# Varying a two-helix minibinder against a FERM domain-containing protein

The starting design is a 66-residue minibinder that lays two helices against a FERM domain-containing protein from unclassified Candidatus Bathyarchaeota. All structures and binding effects described here are computed, not measured.

Target sequence: MSKIKIAVPTRGDKGLEDYVSNVFGRSEKFTIIEVADGSVVNVDVVKNPAASYKHGTGPIVVKMLTDMGVTAVAAREFGLGVSILLEQNKIKKFKVEAESQVKEIVNKILEELGA

Starting design: PTRAERARATFERIGEAEERIIDVLERRLRRLQADPRGGEAAERLYRALSRFMAVMFTLIATIAAQ

This is the structural model for those sequences.
């Protein structure tokens, strides 16, 4: 197994030390973690273009994640519409607990995928 | 209002309508899934919802490209 790119909605820019946001579509940022051969090789934090929208944020976020080549996303919960879009764009969903730390989320995803 | 403001307002209306439709269809889907005889209807509804979401995603991607 070679590469995965994981997205986590976060409020800040602390990378692996940050915590998952309670919201998906209107999170302020996404922390993007690249993992190659079981090891983190890059961590980037990007602004969420949907953060200021009242409606329609899910599709905006899914488009961004797809364009970035994200293959896995972790969040507190996923709406039905977002879930359908993620599946259609081949992005795996990982439901996580409130206040989960990004580095712990990455480790759990790697365990589940057998990396 | 500026052109950009009108485009955003239109996008917000589309997003709001999409959310309302999803909410209604999700409730119906859950009722069909709970019905012992609802499995085929639930599957058909899920496929229709999936096609709807694919259309909405394409529309949003087109708007975002502008």
């Amino acid at each position: 197994m070679s590469k995965i790119k994981i997205a986590v909605p976060t409020r800040g820019d602390k990378g692996l030390e940050d915590y998952v946001s309670n919201v998906f579509g209107r999170s302020e940022k996404f922390t993007i973690i690249e993992v190659a051969d079981g090891s983190v090789v890059n961590v980037d934090v990007v602004k969420n273009p949907a953060a200021s929208y009242k409606h329609g944020t899910g599709p905006i976020v899914v488009k961004m994640l797809t364009d970035m080549g994200v293959t896995a996303v972790a969040a507190r919960e996923f709406g039905l519409g977002v879930s359908i879009l993620l599946e259609q764009n081949k992005i795996k969903k990982f439901k996580v607990e409130a206040e989960s730390q990004v580095k712990e989320i990455v480790n759990k995803i790697l365990e589940e995928l057998g990396a | 209002p500026t052109r950009a403001e009108r485009a955003r307002a239109t996008f917000e209306r589309i997003g709001e309508a999409e959310e309302r439709i999803i909410d209604v269809l999700e409730r119906r889907l859950r009722r069909l899934q709970a019905d012992p005889r609802g499995g085929e209807a639930a599957e058909r509804l899920y496929r229709a919802l999936s096609r709807f979401m694919a259309v909405m995603f394409t529309l949003i991607a087109t708007i975002a490209a502008q």

Binder helix 1 follows the target loop from Ser52 to Gly56, meeting it with Arg8, Phe11, Glu12, Glu16 and Glu19. Helix 2 covers a largely nonpolar helical surface that includes target Pro59, Leu80, Ile84 and Leu85. Each variant is built on and compared with the parent sequence, meaning the best design so far. Replacements always refer to the binder.

## Contacts along both helices

The first variant is p.Glu16Leu + p.Ser50His. Glu16 rests against target His55, and the backbone of Ser50 hydrogen-bonds to target Gln88. The pair ranks about level with the parent sequence and is not kept. His50 adds packing against target Ile84 and Gln88 and a further hydrogen bond to Gln88, while Leu16 stays on His55. Binder Leu49 loses touch with target Leu80 and Ile84, so gains and losses may cancel.

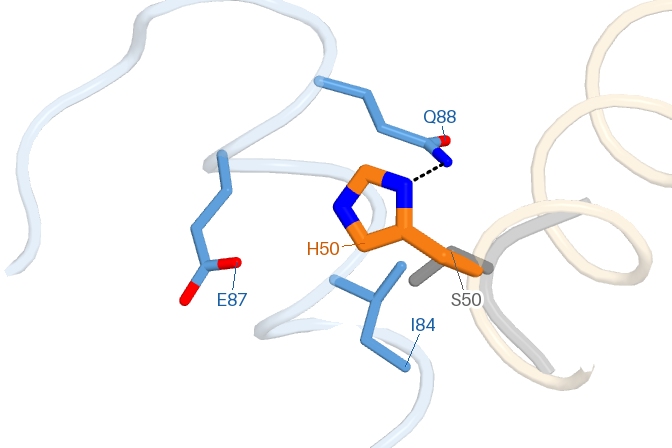
The p.Ser50His replacement, with the old side chain gray, the new one orange, and target Ile84, Glu87 and Gln88 blue. Dashes in these pictures mark polar contacts in a single prediction; the text follows the consensus of the predictions, so the two can differ.

In p.Phe11Val + p.Ile60Lys, the outgoing phenylalanine touches target Tyr53 and Ile60, and the binder's own Ile60 touches target Pro59. This variant ranks far worse, and no reliable bound arrangement emerges. A charge beside the nonpolar proline may be costly, though the two replacements are not separated here.

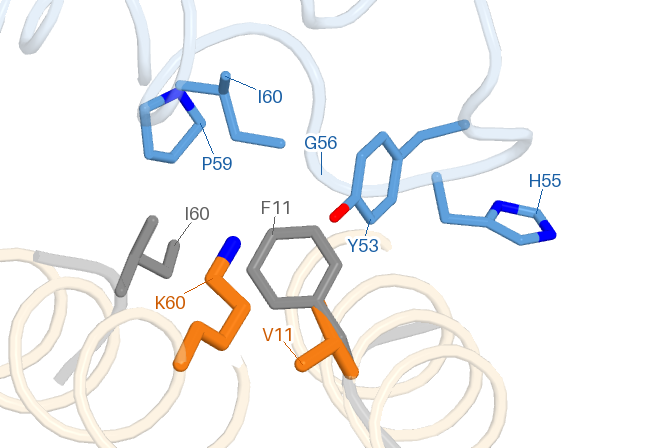
The p.Phe11Val + p.Ile60Lys pair with target Tyr53, His55, Gly56, Pro59 and Ile60.

The replacement p.Ala61Thr enlarges a residue lying against target Lys63. It is predicted to strengthen binding and enters the parent sequence. Thr61 keeps that contact and also reaches target Pro59, although binder Arg8 loses a hydrogen bond to target Ser52. The branched side chain probably fills space that alanine leaves open.

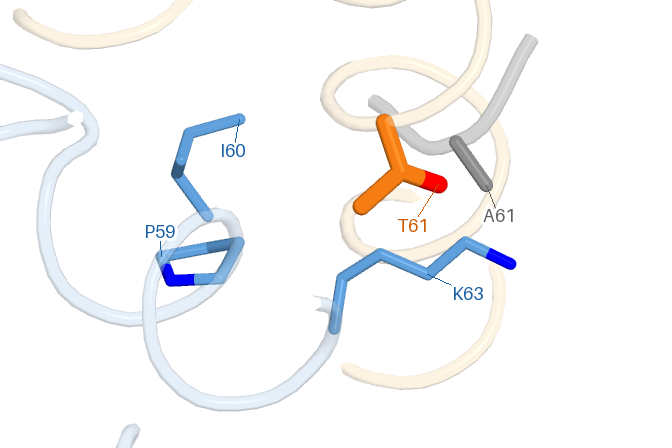
The p.Ala61Thr replacement beside target Pro59, Ile60 and Lys63.

## Helix 1 and the target's His55 loop

Next, p.Glu16Arg + p.Ala54Ser reverses a charge beside target His55 and alters an alanine that only grazes target Gln88. Predicted binding hardly moves, and the parent sequence stands. Arg16 still leans on His55 and Ser54 remains at the fringe of Gln88, suggesting that neither change matters much to the fit.

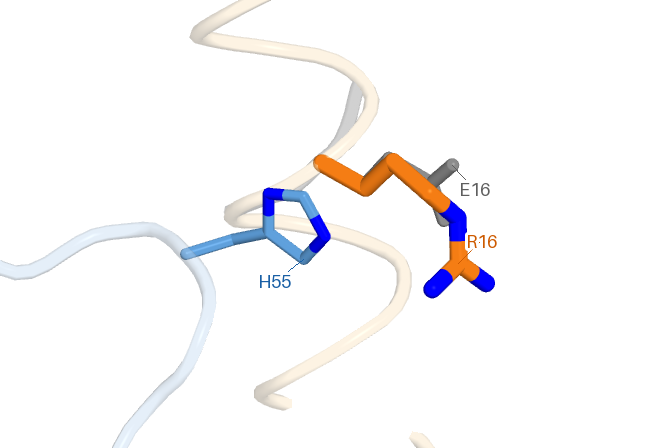
The p.Glu16Arg replacement beside target His55.

With p.Glu26Ala, a side chain touching target Leu80 shrinks to a methyl group. The rank is much the same, so glutamate stays. Ala26 still meets Leu80, and binder Ile22 now contacts target Gly81. The carboxylate appears dispensable beside this nonpolar partner.

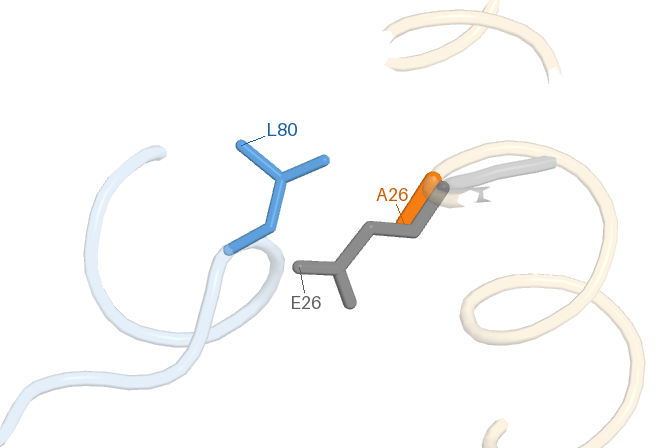
The p.Glu26Ala replacement beside target Leu80.

On its own, p.Glu16Arg again exchanges the glutamate lying on target His55. It ranks neither better nor worse and is left out. Arginine preserves the contact, as leucine does, which suggests that this packing needs no particular charge.

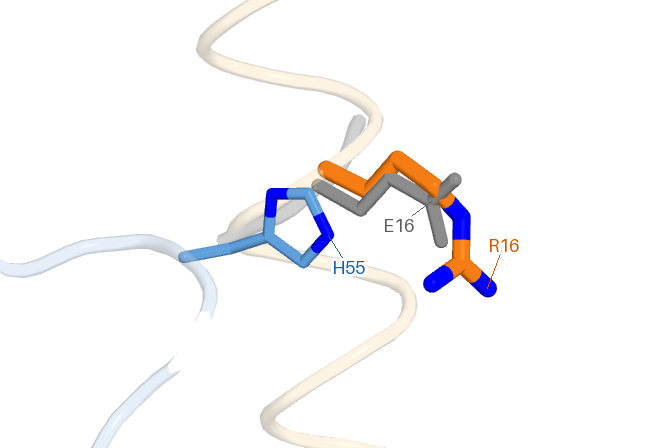
Target His55 with the single replacement p.Glu16Arg.

The pair p.Phe11Val + p.Ile60Lys now goes into the Thr61 parent sequence, where Phe11 touches target Tyr53 and Ile60, and binder Ile60 touches target Pro59 and Ile60. It is predicted to weaken binding greatly. Again the binder cannot be placed with confidence, so Thr61 seems unable to offset the cost.

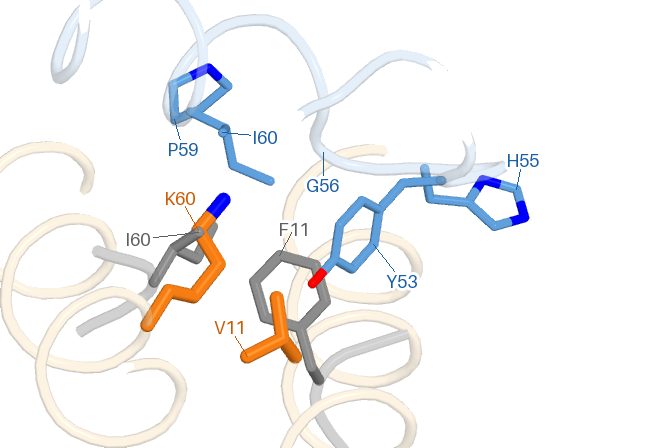
Target Tyr53, His55, Gly56, Pro59 and Ile60 around p.Phe11Val + p.Ile60Lys.

The replacement p.Gly15Tyr puts a large ring where glycine only brushes target His55 and Gly56. The variant ranks far worse. Tyr15 contacts target Tyr53 and His55, but binder Phe11 loses its packing against target Tyr53 and Ile60. The ring probably crowds a spot where the helix needs to pass close to the loop.

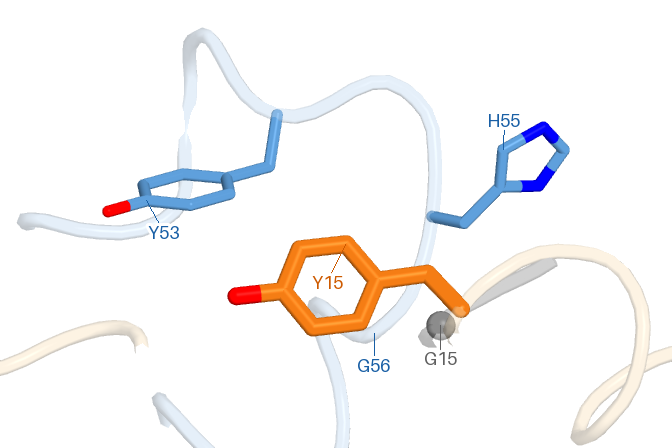
The p.Gly15Tyr replacement with target Tyr53, His55 and Gly56.

In p.Glu19Lys, the original glutamate lies against target His55 and hydrogen-bonds both to it and to the backbone of target Gly56. Predicted binding is essentially unchanged, and Glu19 is retained. Lys19 keeps only the His55 packing. The lost hydrogen bonds may be worth little because water competes for the same groups.

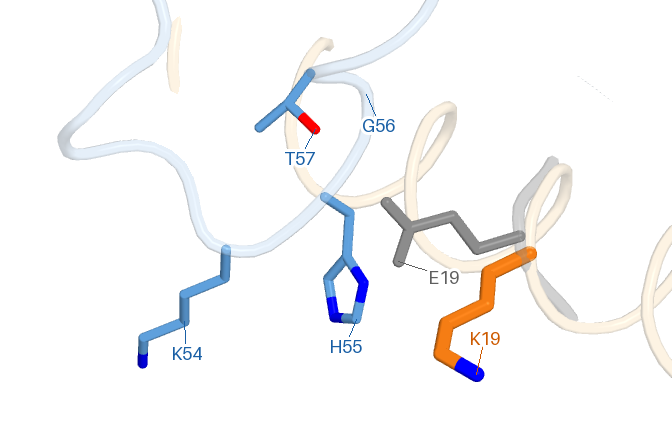
The p.Glu19Lys replacement with target Lys54, His55, Gly56 and Thr57.

## The nonpolar face

The replacement p.Ile60Ala trims the binder side chain that covers target Pro59 and Ile60. This ranks worse. Ala60 still touches both, while binder Phe57 loses target Asn89 and binder Arg8 regains its hydrogen bond to target Ser52. A methyl group presumably buries less nonpolar surface, even with the same neighbors.

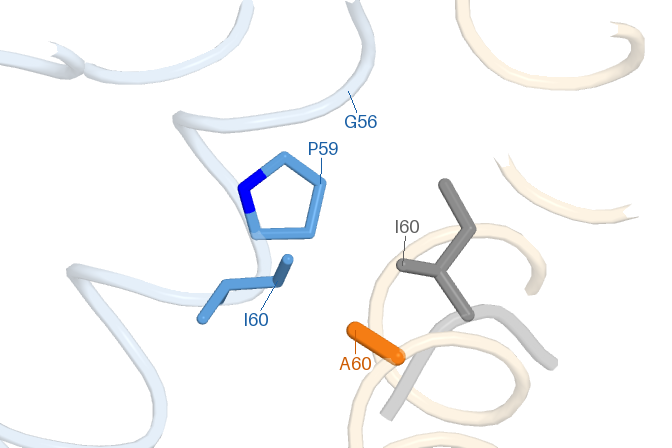
The binder's p.Ile60Ala replacement with target Gly56, Pro59 and Ile60.

In p.Met53Phe + p.Ile60Arg, the methionine being replaced sits among target Gly81, Ile84 and Leu85, and the isoleucine against target Pro59 and Ile60. The prediction is for much weaker binding, with no dependable bound structure to inspect. A rigid ring at 53, a charge at 60, or both could be responsible.

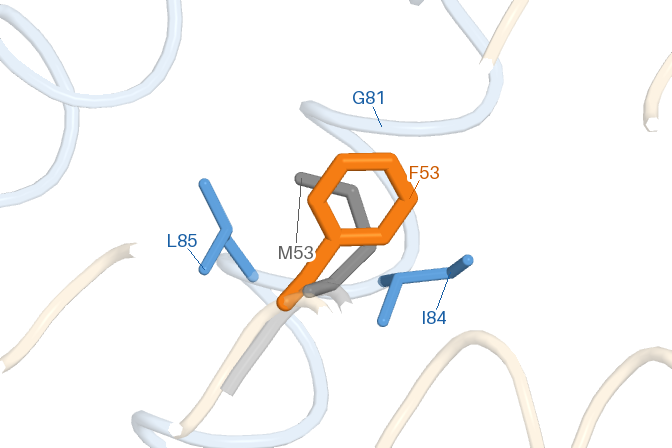
The p.Met53Phe replacement with target Gly81, Ile84 and Leu85.

The variant p.Phe11Val + p.Leu49Met changes the ring that touches target Tyr53 and Ile60, along with the leucine that touches target Leu80 and Ile84. It ranks far better and becomes the parent sequence. Val11 retains only Tyr53 and Met49 only Leu80, while binder Glu12 gains packing against target Lys54. These contacts do not readily explain so large a gain, and neither replacement can take sole credit. Valine is evidently acceptable here, however, which points toward Lys60 as the trouble in the earlier pairs.

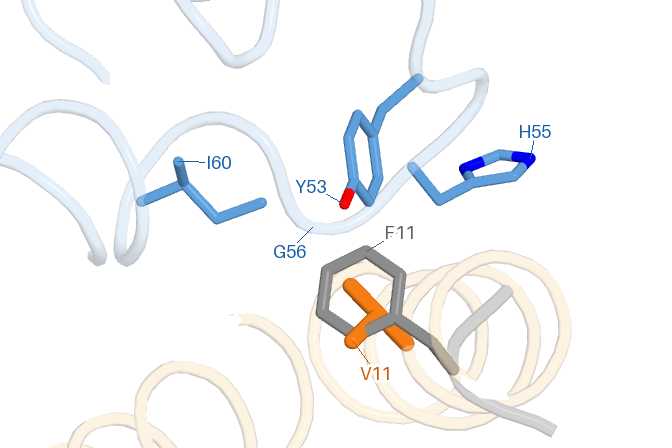
The p.Phe11Val replacement with target Tyr53, His55, Gly56 and Ile60.

With p.Met53Arg, a charged chain takes methionine's place against target Gly81, Ile84 and Leu85. Binding is predicted to weaken. Arg53 keeps those neighbors and hydrogen-bonds to the Gly81 backbone, while binder Phe57 loses target Asn89. The new bond probably fails to repay the cost of stripping water from a charge in a nonpolar site.

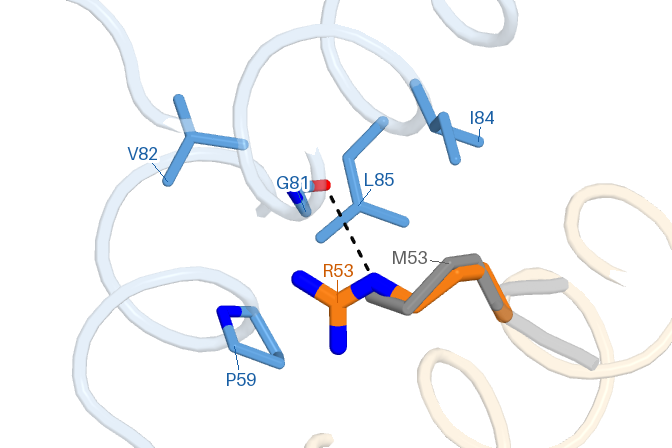
The p.Met53Arg replacement among target Pro59, Gly81, Val82, Ile84 and Leu85.

## The loop contacts and the site around binder Phe57

Applied to the current parent sequence, p.Glu19Lys again removes the glutamate that hydrogen-bonds to target His55 and the Gly56 backbone. The ranking holds steady, and the change is not adopted. Lys19 makes no consistent target contact, and binder Phe57 loses target Asn89. Position 19 therefore seems to contribute little.

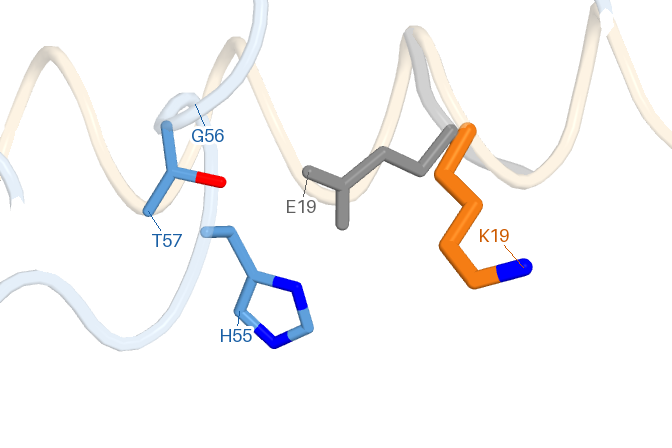
The p.Glu19Lys replacement near target His55, Gly56 and Thr57.

In p.Met49Ile + p.Phe57Tyr, the outgoing methionine touches target Leu80, and the phenylalanine nestles among target Pro59, Val62, Lys63, Leu85 and Asn89. The variant ranks alongside the parent sequence, which stays. Ile49 reaches target Leu80 and Ile84, binder Ile22 also meets Leu80, and Tyr57 keeps the ring's contacts except Asn89. The overall packing appears roughly equivalent.

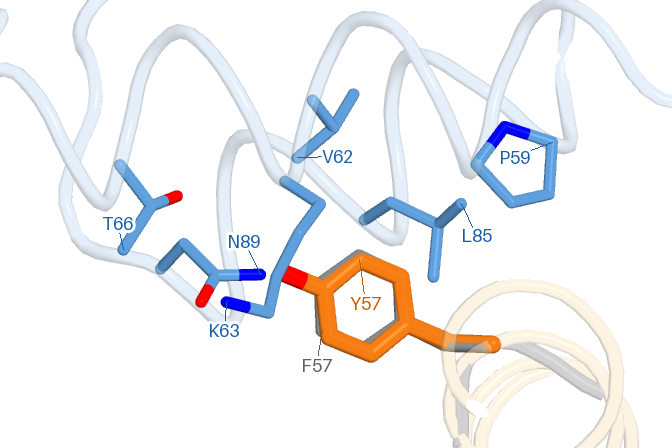
The p.Phe57Tyr replacement among target Pro59, Val62, Lys63, Thr66, Leu85 and Asn89.

Alone, p.Phe57Tyr adds a hydroxyl to that same ring between the target helices. No clear change in binding is predicted, and Phe57 remains. Tyr57 again gives up only target Asn89. Either ring seems to fit, which implies that isoleucine and methionine are also comparable at binder position 49.

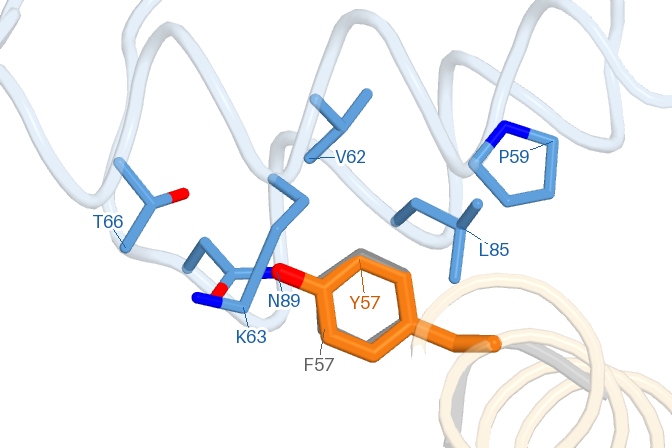
Target Pro59, Val62, Lys63, Thr66, Leu85 and Asn89 around the single replacement p.Phe57Tyr.

The replacement p.Glu12Met alters a residue that lies along target Tyr53 and Lys54 and hydrogen-bonds to the Lys54 backbone. It ranks about the same and is not carried forward. Met12 keeps the packing without the hydrogen bond, suggesting that a long uncharged chain serves equally well.

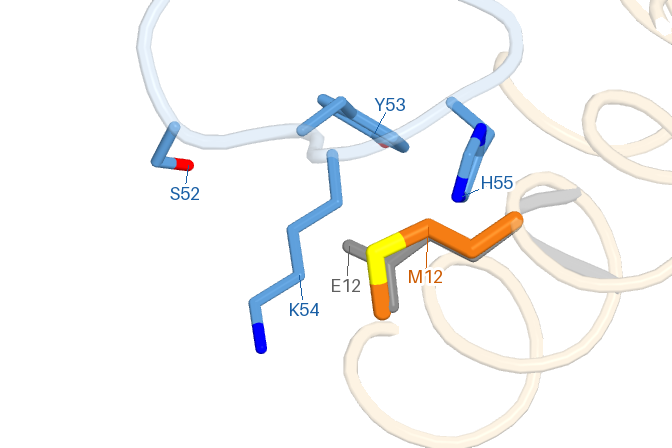
The p.Glu12Met replacement with target Ser52, Tyr53, Lys54 and His55.

## The interface as a whole

The best design overall carries p.Phe11Val + p.Leu49Met + p.Ala61Thr. It ranks far better than the start, and its interface is predicted with confidence.

Final design: PTRAERARATVERIGEAEERIIDVLERRLRRLQADPRGGEAAERLYRAMSRFMAVMFTLITTIAAQ

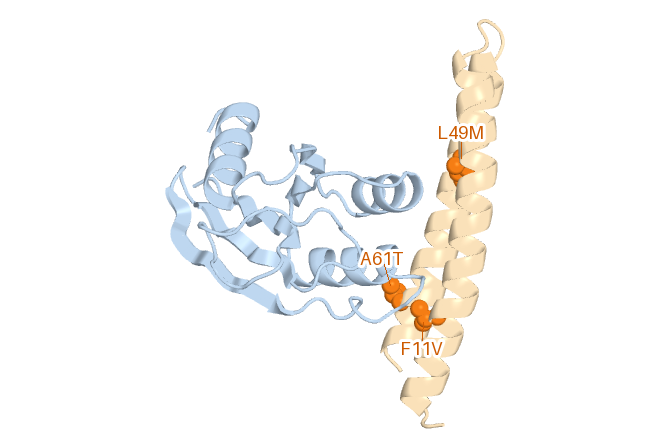
The final complex, with the target pale blue, the binder pale orange, and the side chains that differ from the start as orange spheres.

The predictions favor a largely nonpolar face on binder helix 2. Met53 covers target Gly81, Ile84 and Leu85, and phenylalanine or tyrosine at 57 lies between the target helices. Beside target Pro59, isoleucine at binder position 60 and threonine at 61 each rank above alanine. Val11 on target Tyr53 and Met49 on target Leu80 are favored as a pair, with isoleucine apparently acceptable at 49. Binder Tyr46 contacts target Ile84 and Glu87, but its importance is untested.

The binder's glutamates at 12, 16, 19 and 26 tolerate the replacements tried, and their hydrogen bonds to the loop seem to add little predicted affinity. The predictions argue against a bulky ring in place of binder Gly15, arginine at 53 and a shortened side chain at 60. They also appear to disfavor positive charge at 60, although that evidence comes only from paired replacements.